# Mutational analysis of a minibinder against a VapB-type antitoxin

The target was a VapB-type antitoxin from Sulfolobales, possibly a single domain of it.

Target sequence: METIKVKLSSGKEISIDENAVAILNKYARTMLTLEELARELNLASWEEAYELINSVPSWILWTPLEIYKRS

Starting binder sequence: MSQEELQEELLSVIDSAIMYSEKNGASEEEIKALEAIFDRVDEMGSGEGALEILDEMLQIVSSDDLKEMINFSKKALQ

In silico complex, binder last:
Amino acid sequence: METIKVKLSSGKEISIDENAVAILNKYARTMLTLEELARELNLASWEEAYELINSVPSWILWTPLEIYKRS
Amino acid sequence: MSQEELQEELLSVIDSAIMYSEKNGASEEEIKALEAIFDRVDEMGSGEGALEILDEMLQIVSSDDLKEMINFSKKALQ
Repeated sequence: METIKVKLSSGKEISIDENAVAILNKYARTMLTLEELARELNLASWEEAYELINSVPSWILWTPLEIYKRS
Repeated sequence: MSQEELQEELLSVIDSAIMYSEKNGASEEEIKALEAIFDRVDEMGSGEGALEILDEMLQIVSSDDLKEMINFSKKALQ
């Protein structure tokens, strides 16, 4: 599968690779905060993480990593 | 892929659908139907019929997001 890219309002482009999917999966399923999410994804702030979550299609957050890796 | 790996990945997809449904307020009937599928696959001990199982899930779920996840999973497991 081609890697999905999300462009933030800052102009920053985030590639949703396997590492990103793993972290997004964790966020969807646990009590990870936006600040923790930003730290794990190497984003500048919780506000960037919030924007990213709202920009990514929901099915990406919920698709298990192993399924994503096969595509 | 081994049948054990296929079973584990299929169970993971079903579990994701259940968790999504619980968080987004799907009906008890929808959630129970998904849980029944989970239990059936768990007891099978293999991933045989995975595409048919995913098709059953498509008939159950009402969420477009879940349908996209399930269809993506079907393509990945073919």

All structures and outcomes described here were predicted by computation, and none was measured experimentally.

## 1. E68K + F72Y + A76V

All three mutations lay in binder helix 4. E68 had hydrogen-bonded to target W59, F72 had rested against target M1, W59, T63, I67, Y68 and S71, and A76 had only grazed target I67, R70 and S71. The variant was a better predicted binder than the starting design and became the incumbent.

K68 lay against W59 without the hydrogen bond, while Y72 gave up M1 and Y68 but hydrogen-bonded to S71. V76 packed against the residues that alanine had scarcely reached. Filling that space plausibly helped, although no mutation was tested alone.

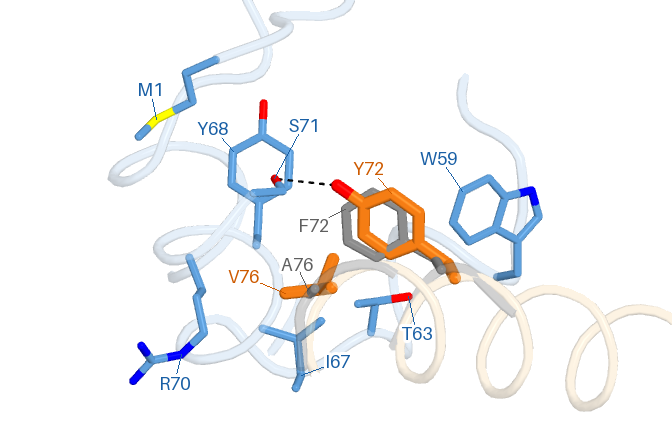
F72Y and A76V near target W59, T63, I67, R70 and S71, with old side chains in gray, new ones in orange and target residues in blue. These views use one predicted model apiece and draw its polar contacts as dashes; a bond that most other predictions lack is treated as absent in the text.

## 2. E5Y + D65N + L77F

E5, in binder helix 1, had marginal contact with target R70. In helix 4, D65 skimmed target S58 and W59, and L77 leaned on target I67. This combination ranked far worse, and the incumbent was kept. No reliable binding pose emerged, so contacts could not explain the loss, though the added aromatic rings may have been hard to accommodate.

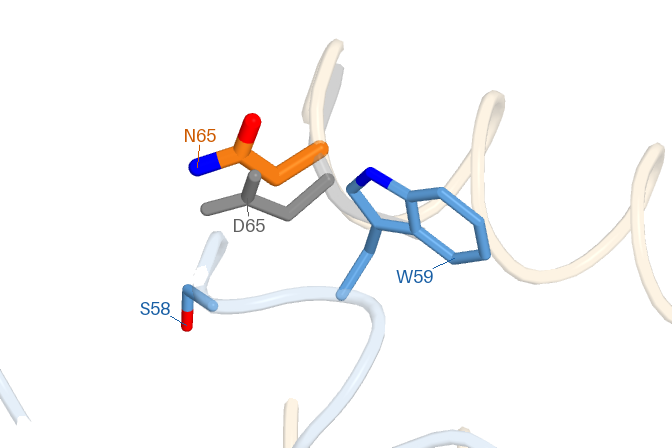
D65N, overlaid on the earlier design's pose, beside target S58 and W59.

## 3. S16I + K23M + S73V

In binder helix 1, S16 hydrogen-bonded to target R29 and the W62 backbone, while K23 bonded to the target A28 backbone and lay against W62. S73, in helix 4, brushed target I67. The substitutions were computed to be strongly unfavorable and were discarded. The complex could not be modelled with confidence. Neither isoleucine nor methionine can replace those side-chain hydrogen bonds, which may have contributed.

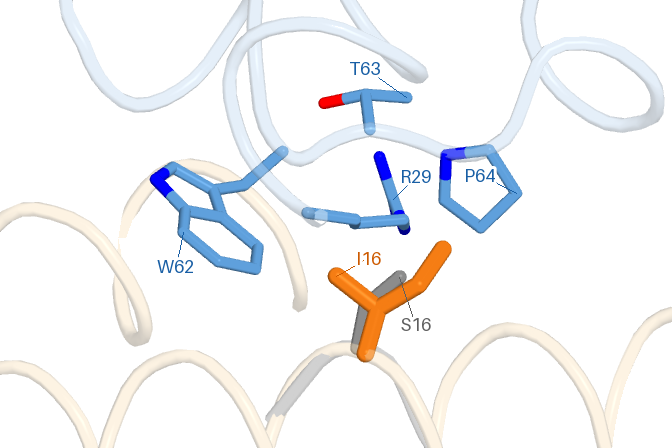
S16I, superimposed on the earlier design's pose, with target R29, W62, T63 and P64.

## 4. I37L

I37, in binder helix 2, made no consistent contact with the target. The variant ranked about level with the incumbent, which stayed. L37 was equally uninvolved in the interface, and exchanging similar hydrophobic side chains probably disturbed little.

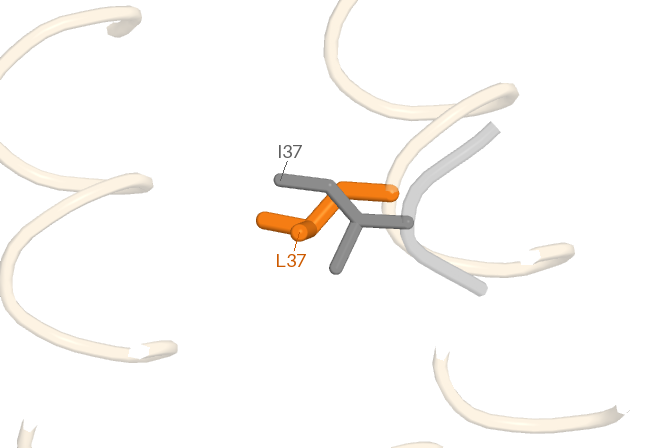
I37L, with no target residue near enough to be drawn.

## 5. M69Q

M69, in binder helix 4, packed against target W62 and T63. Glutamine made a much poorer predicted binder and was rejected. Q69 retained T63 but no longer reached W62. Since the side chains are similar in length, the likely cost was placing a polar amide in a hydrophobic setting, where it made no compensating hydrogen bond to the target.

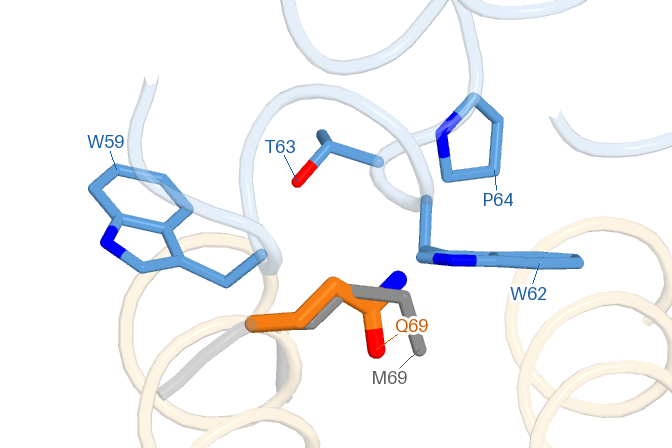
M69Q among target W59, W62, T63 and P64.

## 6. L77A

L77, near the end of binder helix 4, rested on target I67. Alanine was expected to hurt binding, so leucine was retained. A77 lost I67 and only grazed target R70. New contacts from binder E9 to target I67 and R70, and from binder Y72 to target Y68, apparently did not make up for the lost hydrophobic cover.

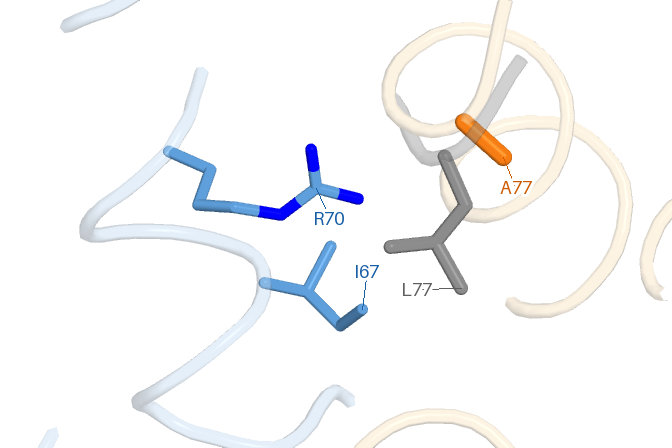
L77A next to target I67 and R70.

## 7. M19R + K23I + M69F

M19, in binder helix 1, lay against target R29 and W62. Binder K23 engaged the target A28 backbone and W62, and binder M69 touched target W62 and T63. The variant ranked far below the incumbent and was dropped.

No dependable pose was obtained. Repulsion between binder R19 and target R29, loss of the lysine's hydrogen bond and crowding by F69 were all possible, but could not be separated.

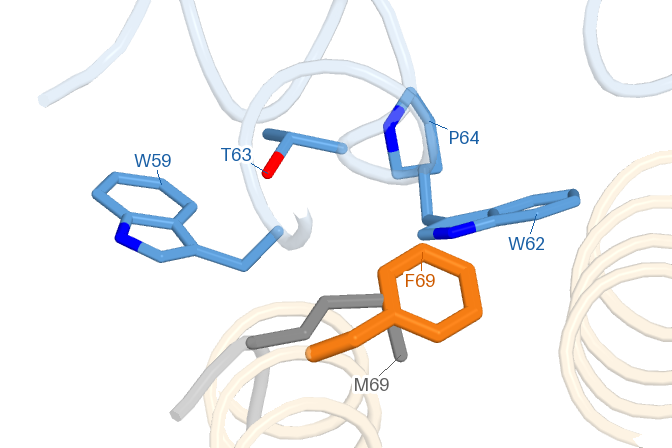
M69F with target W59, W62, T63 and P64.

## 8. S12D + Y72F

S12, in binder helix 1, touched target P64. Binder Y72 packed against target W59, T63, I67 and S71 and hydrogen-bonded to S71. The pair was computed to be favorable, and the variant became the incumbent.

D12 kept the P64 contact, the restored F72 kept the ring's packing, and binder E9 regained packing with target R70. The tyrosine's hydrogen bond thus appeared dispensable, but the contacts did not reveal which mutation produced the gain.

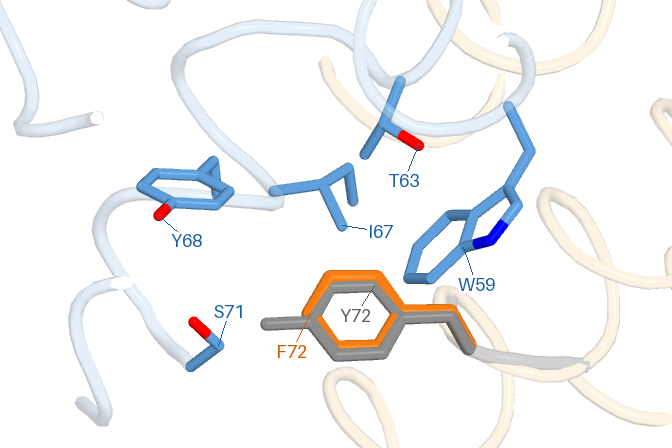
Y72F against target W59, T63, I67, Y68 and S71.

## 9. E9L

E9, in binder helix 1, formed a salt bridge with target R70 but also sat against the like-charged target E66. Leucine gave a better predicted binder and was carried into the new incumbent.

L9 packed against E66, I67 and R70, and binder S73 also settled onto target I67. Removing the repulsion and extending the hydrophobic contact probably outweighed the salt bridge, since exposed ion pairs often contribute little in water.

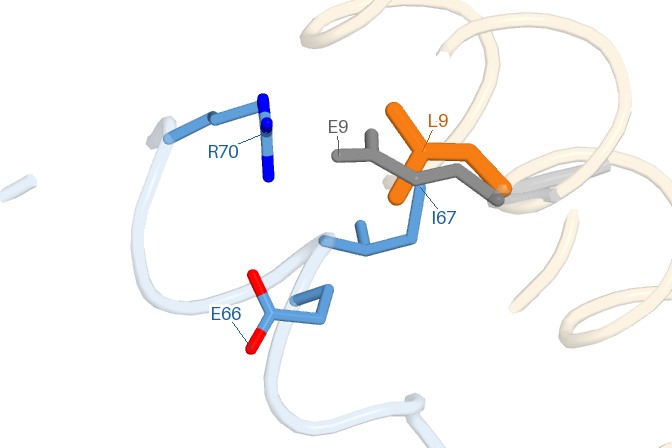
E9L alongside target E66, I67 and R70.

## 10. L9V + D65S + V76W

Binder L9 and V76 both contacted target I67 and R70, with L9 also reaching E66 and V76 reaching S71. Binder D65 barely met target S58 and W59. Together the mutations were expected to hurt binding severely, and none was adopted. The pose was too uncertain to interpret, but valine may have been too short at position 9, or tryptophan too large at 76.

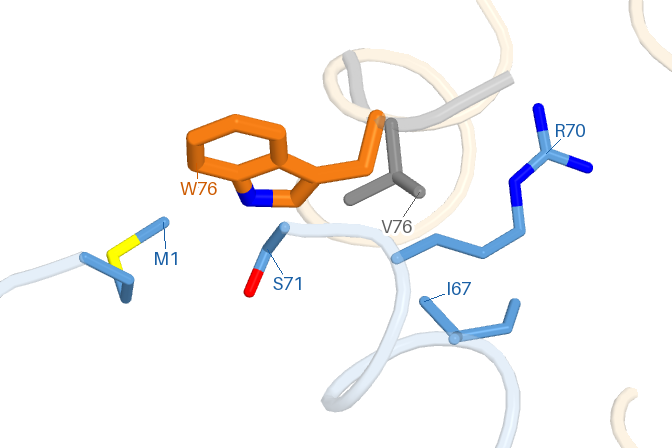
V76W near target M1, I67, R70 and S71.

## 11. M44K + K68Q

M44, in binder helix 2, had no steady contact with the target, whereas binder K68 lay against target W59. The ranking was essentially unchanged, and the incumbent stood. K44 remained outside the interface. Q68 kept the W59 packing and added a hydrogen bond to it, suggesting that neither this bond nor a positive charge mattered much here.

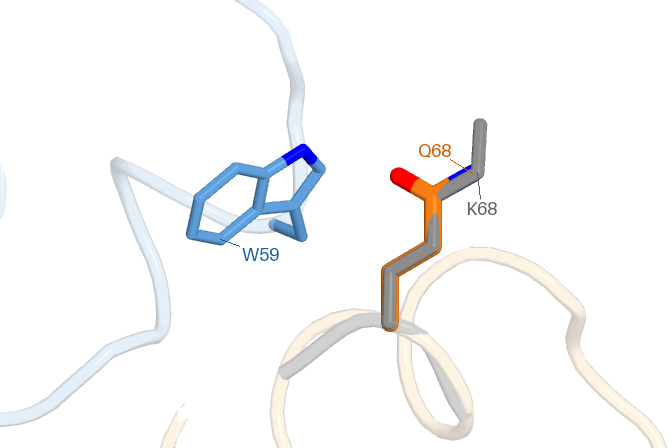
K68Q beside target W59.

## 12. M19L + Y20I + F72H

In binder helix 1, M19 touched target R29 and W62, and Y20 also rested on W62. Binder F72 spanned target M1, W59, T63, I67, Y68 and S71. The result was a far poorer predicted binder, which was set aside.

L19 only brushed R29, although I20 still met W62. H72 kept W59 and hydrogen-bonded to S71 but lost its other partners, and packing from binder S16, K68 and V76 also thinned. The smaller, more polar ring at 72 was a plausible cause, as was losing the ring at 20.

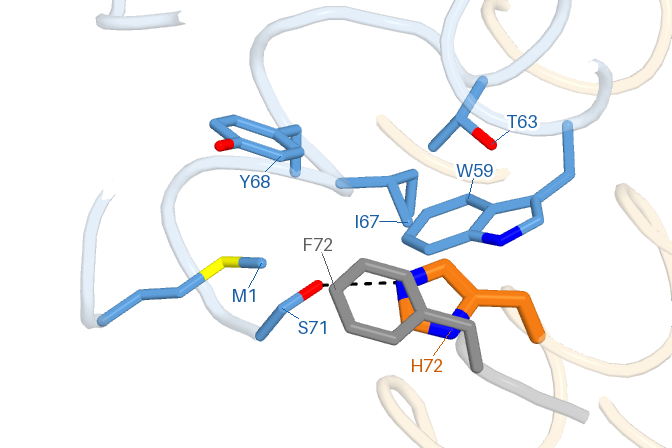
F72H with target M1, W59, T63, I67, Y68 and S71.

## 13. S16H + M19G + K23R

Binder S16 hydrogen-bonded to target R29 and the W62 backbone and touched P64. Binder M19 packed against R29 and W62, and binder K23 engaged the target A28 backbone and W62. The set was computed to be roughly neutral and was not adopted.

H16 kept the backbone bond and packed against R29 and P64, while R23 reproduced the lysine's contacts. G19 made almost no contact, but binder D15 gained a salt bridge with target R29. These interactions may have offset the missing methionine.

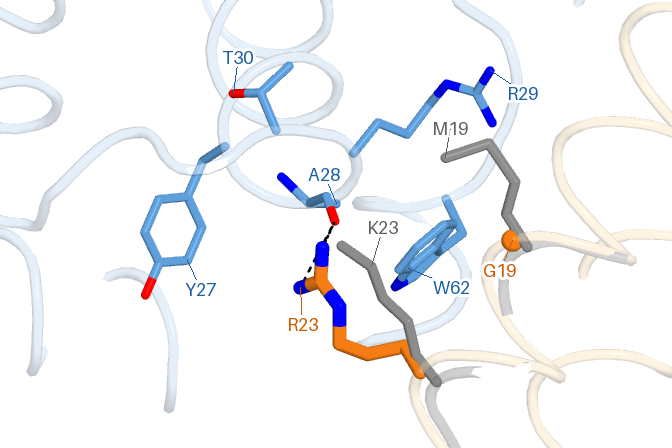
K23R and M19G near target Y27, A28, R29, T30 and W62.

## 14. L9I + S16E + S73T

Binder L9 lay against target E66, I67 and R70, and binder S73 against I67. Binder S16 bonded to target R29 and the W62 backbone. The variant ranked much worse, leaving the incumbent in place.

Without a credible pose, the cause remained unclear. Glutamate might have paired with R29, but it cannot donate a hydrogen bond to a backbone carbonyl as serine and histidine can. The β-branched isoleucine and threonine may also have suited their helices poorly.

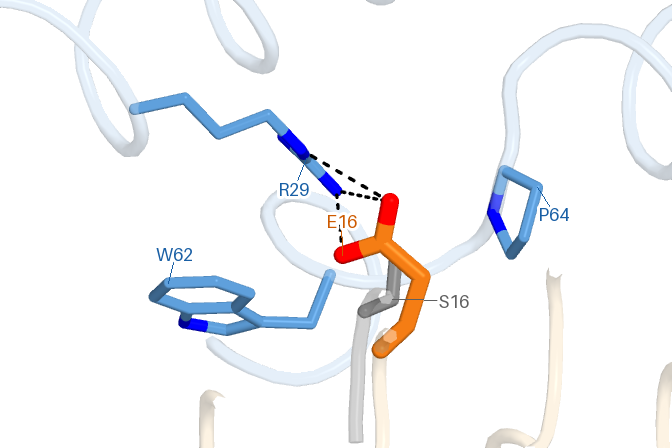
S16E among target R29, W62 and P64.

## 15. D65T + S73I + V76I

In binder helix 4, D65 grazed target S58 and W59, S73 touched target I67, and V76 met target I67, R70 and S71. These mutations were computed to be highly unfavorable and were not retained.

T65 packed against S58 and W59, and both isoleucines kept their predecessors' partners. In binder helix 1, however, L9, V13 and S16 lost packing with target R70, I67 and P64, respectively. Extra bulk on helix 4 may have eased helix 1 away from the target.

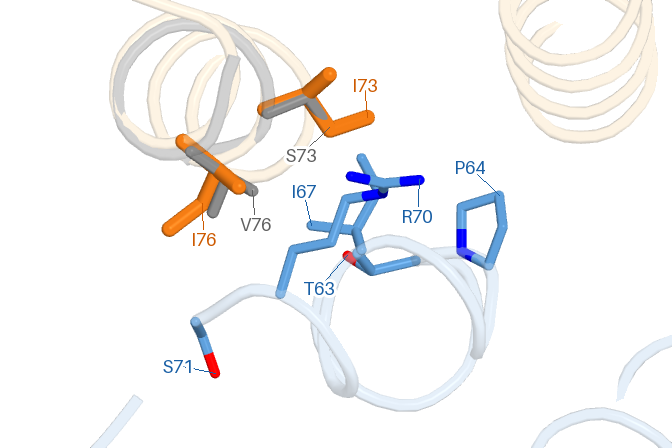
V76I and S73I with target T63, P64, I67, R70 and S71.

## 16. Y20D

Y20, in binder helix 1, packed against target W62. With aspartate, the design was a much poorer predicted binder, so tyrosine stayed. D20 still touched W62 and even hydrogen-bonded to it, so contacts alone did not explain the drop. A small carboxylate, costly to strip of water, was probably a poor replacement for a broad aromatic surface.

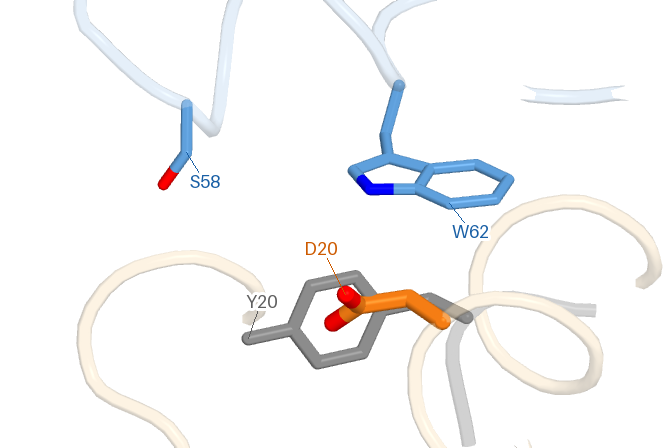
Y20D beside target S58 and W62.

## 17. S16T + D65E

Binder S16 hydrogen-bonded to target R29 and the W62 backbone, while binder D65 scarcely reached target S58 and W59. The pair was expected neither to help nor to hurt appreciably, and the incumbent remained.

T16 kept the R29 bond and packed against W62 and P64, but lost the backbone bond. The longer E65 hydrogen-bonded to the backbone of S58 and W59, while binder V13 and M19 lost packing with target P64 and W62, respectively. Gains and losses may have cancelled.

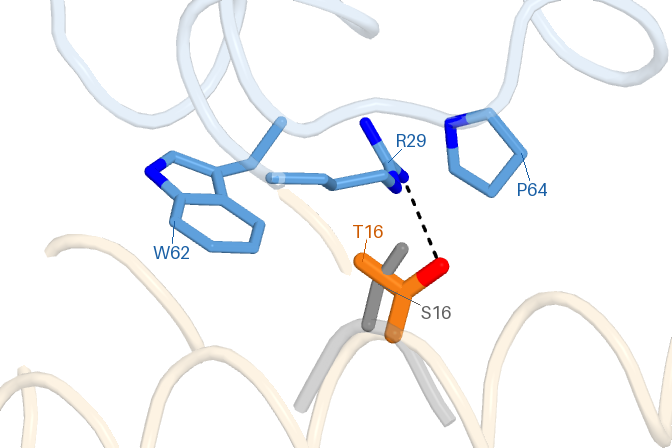
S16T next to target R29, W62 and P64.

## 18. K68R

Binder K68 rested against target W59. Arginine ranked about the same and was not carried forward. R68 made the same contact, consistent with a position that accepted various long, polar side chains alongside the indole ring.

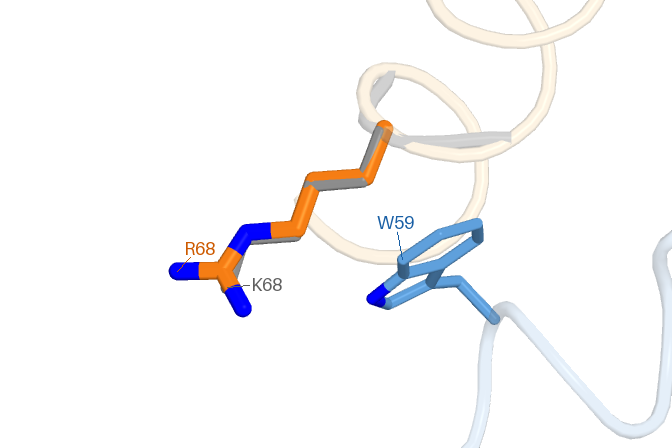
K68R against target W59.

## 19. D12A + E22K

In binder helix 1, D12 touched target P64, and E22 had no persistent target contact. The variant was a comparable predicted binder and did not displace the incumbent. A12 still met P64, and K22 stayed out of the interface, suggesting that the contact at position 12 did not need a carboxylate.

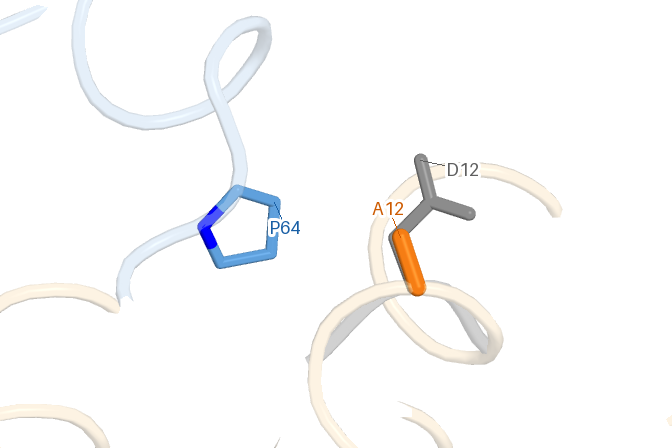
D12A beside target P64.

## Final design and target preferences

The best design was variant 9, which carried E9L + S12D + E68K + A76V, with position 72 restored to phenylalanine. It ranked far better than the starting design, and its interface was predicted with confidence.

Final binder sequence: MSQEELQELLLDVIDSAIMYSEKNGASEEEIKALEAIFDRVDEMGSGEGALEILDEMLQIVSSDDLKKMINFSKKVLQ

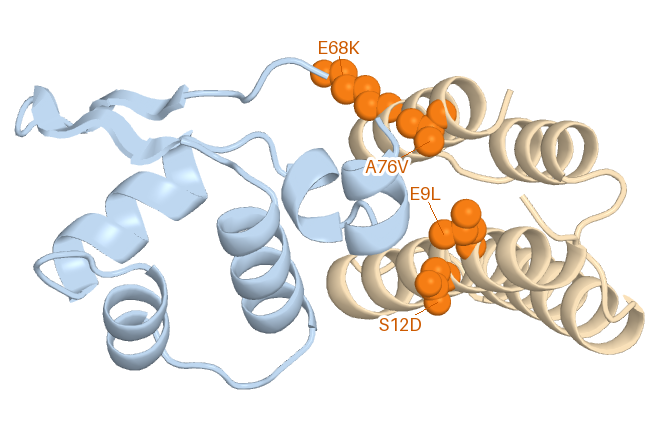
The whole final complex, with the target in pale blue, the binder in pale orange and side chains that differ from the start as orange spheres.

The predictions favored a largely hydrophobic face, formed by binder helices 1 and 4, covering target W59, W62, T63, P64 and I67. Single mutations gave the clearest support for leucine at binder position 9, tyrosine at 20, methionine at 69 and leucine at 77. Evidence from combined mutations favored phenylalanine or tyrosine at 72 and valine at 76, while binder V13, never mutated, packed against target P64 and I67.

Hydrogen-bond donors appeared to suit the edge near target A28 and R29: serine, threonine or histidine at binder position 16, and lysine or arginine at 23. Binder positions 12 and 68 were more permissive, and position 19 lost its side chain without net cost in one combination.

The predictions argued against an acidic residue next to target E66, small or polar replacements for the hydrophobic anchors and, less certainly, extra bulk at binder positions 73 and 76. Added hydrogen bonds generally did not compensate for lost hydrophobic packing.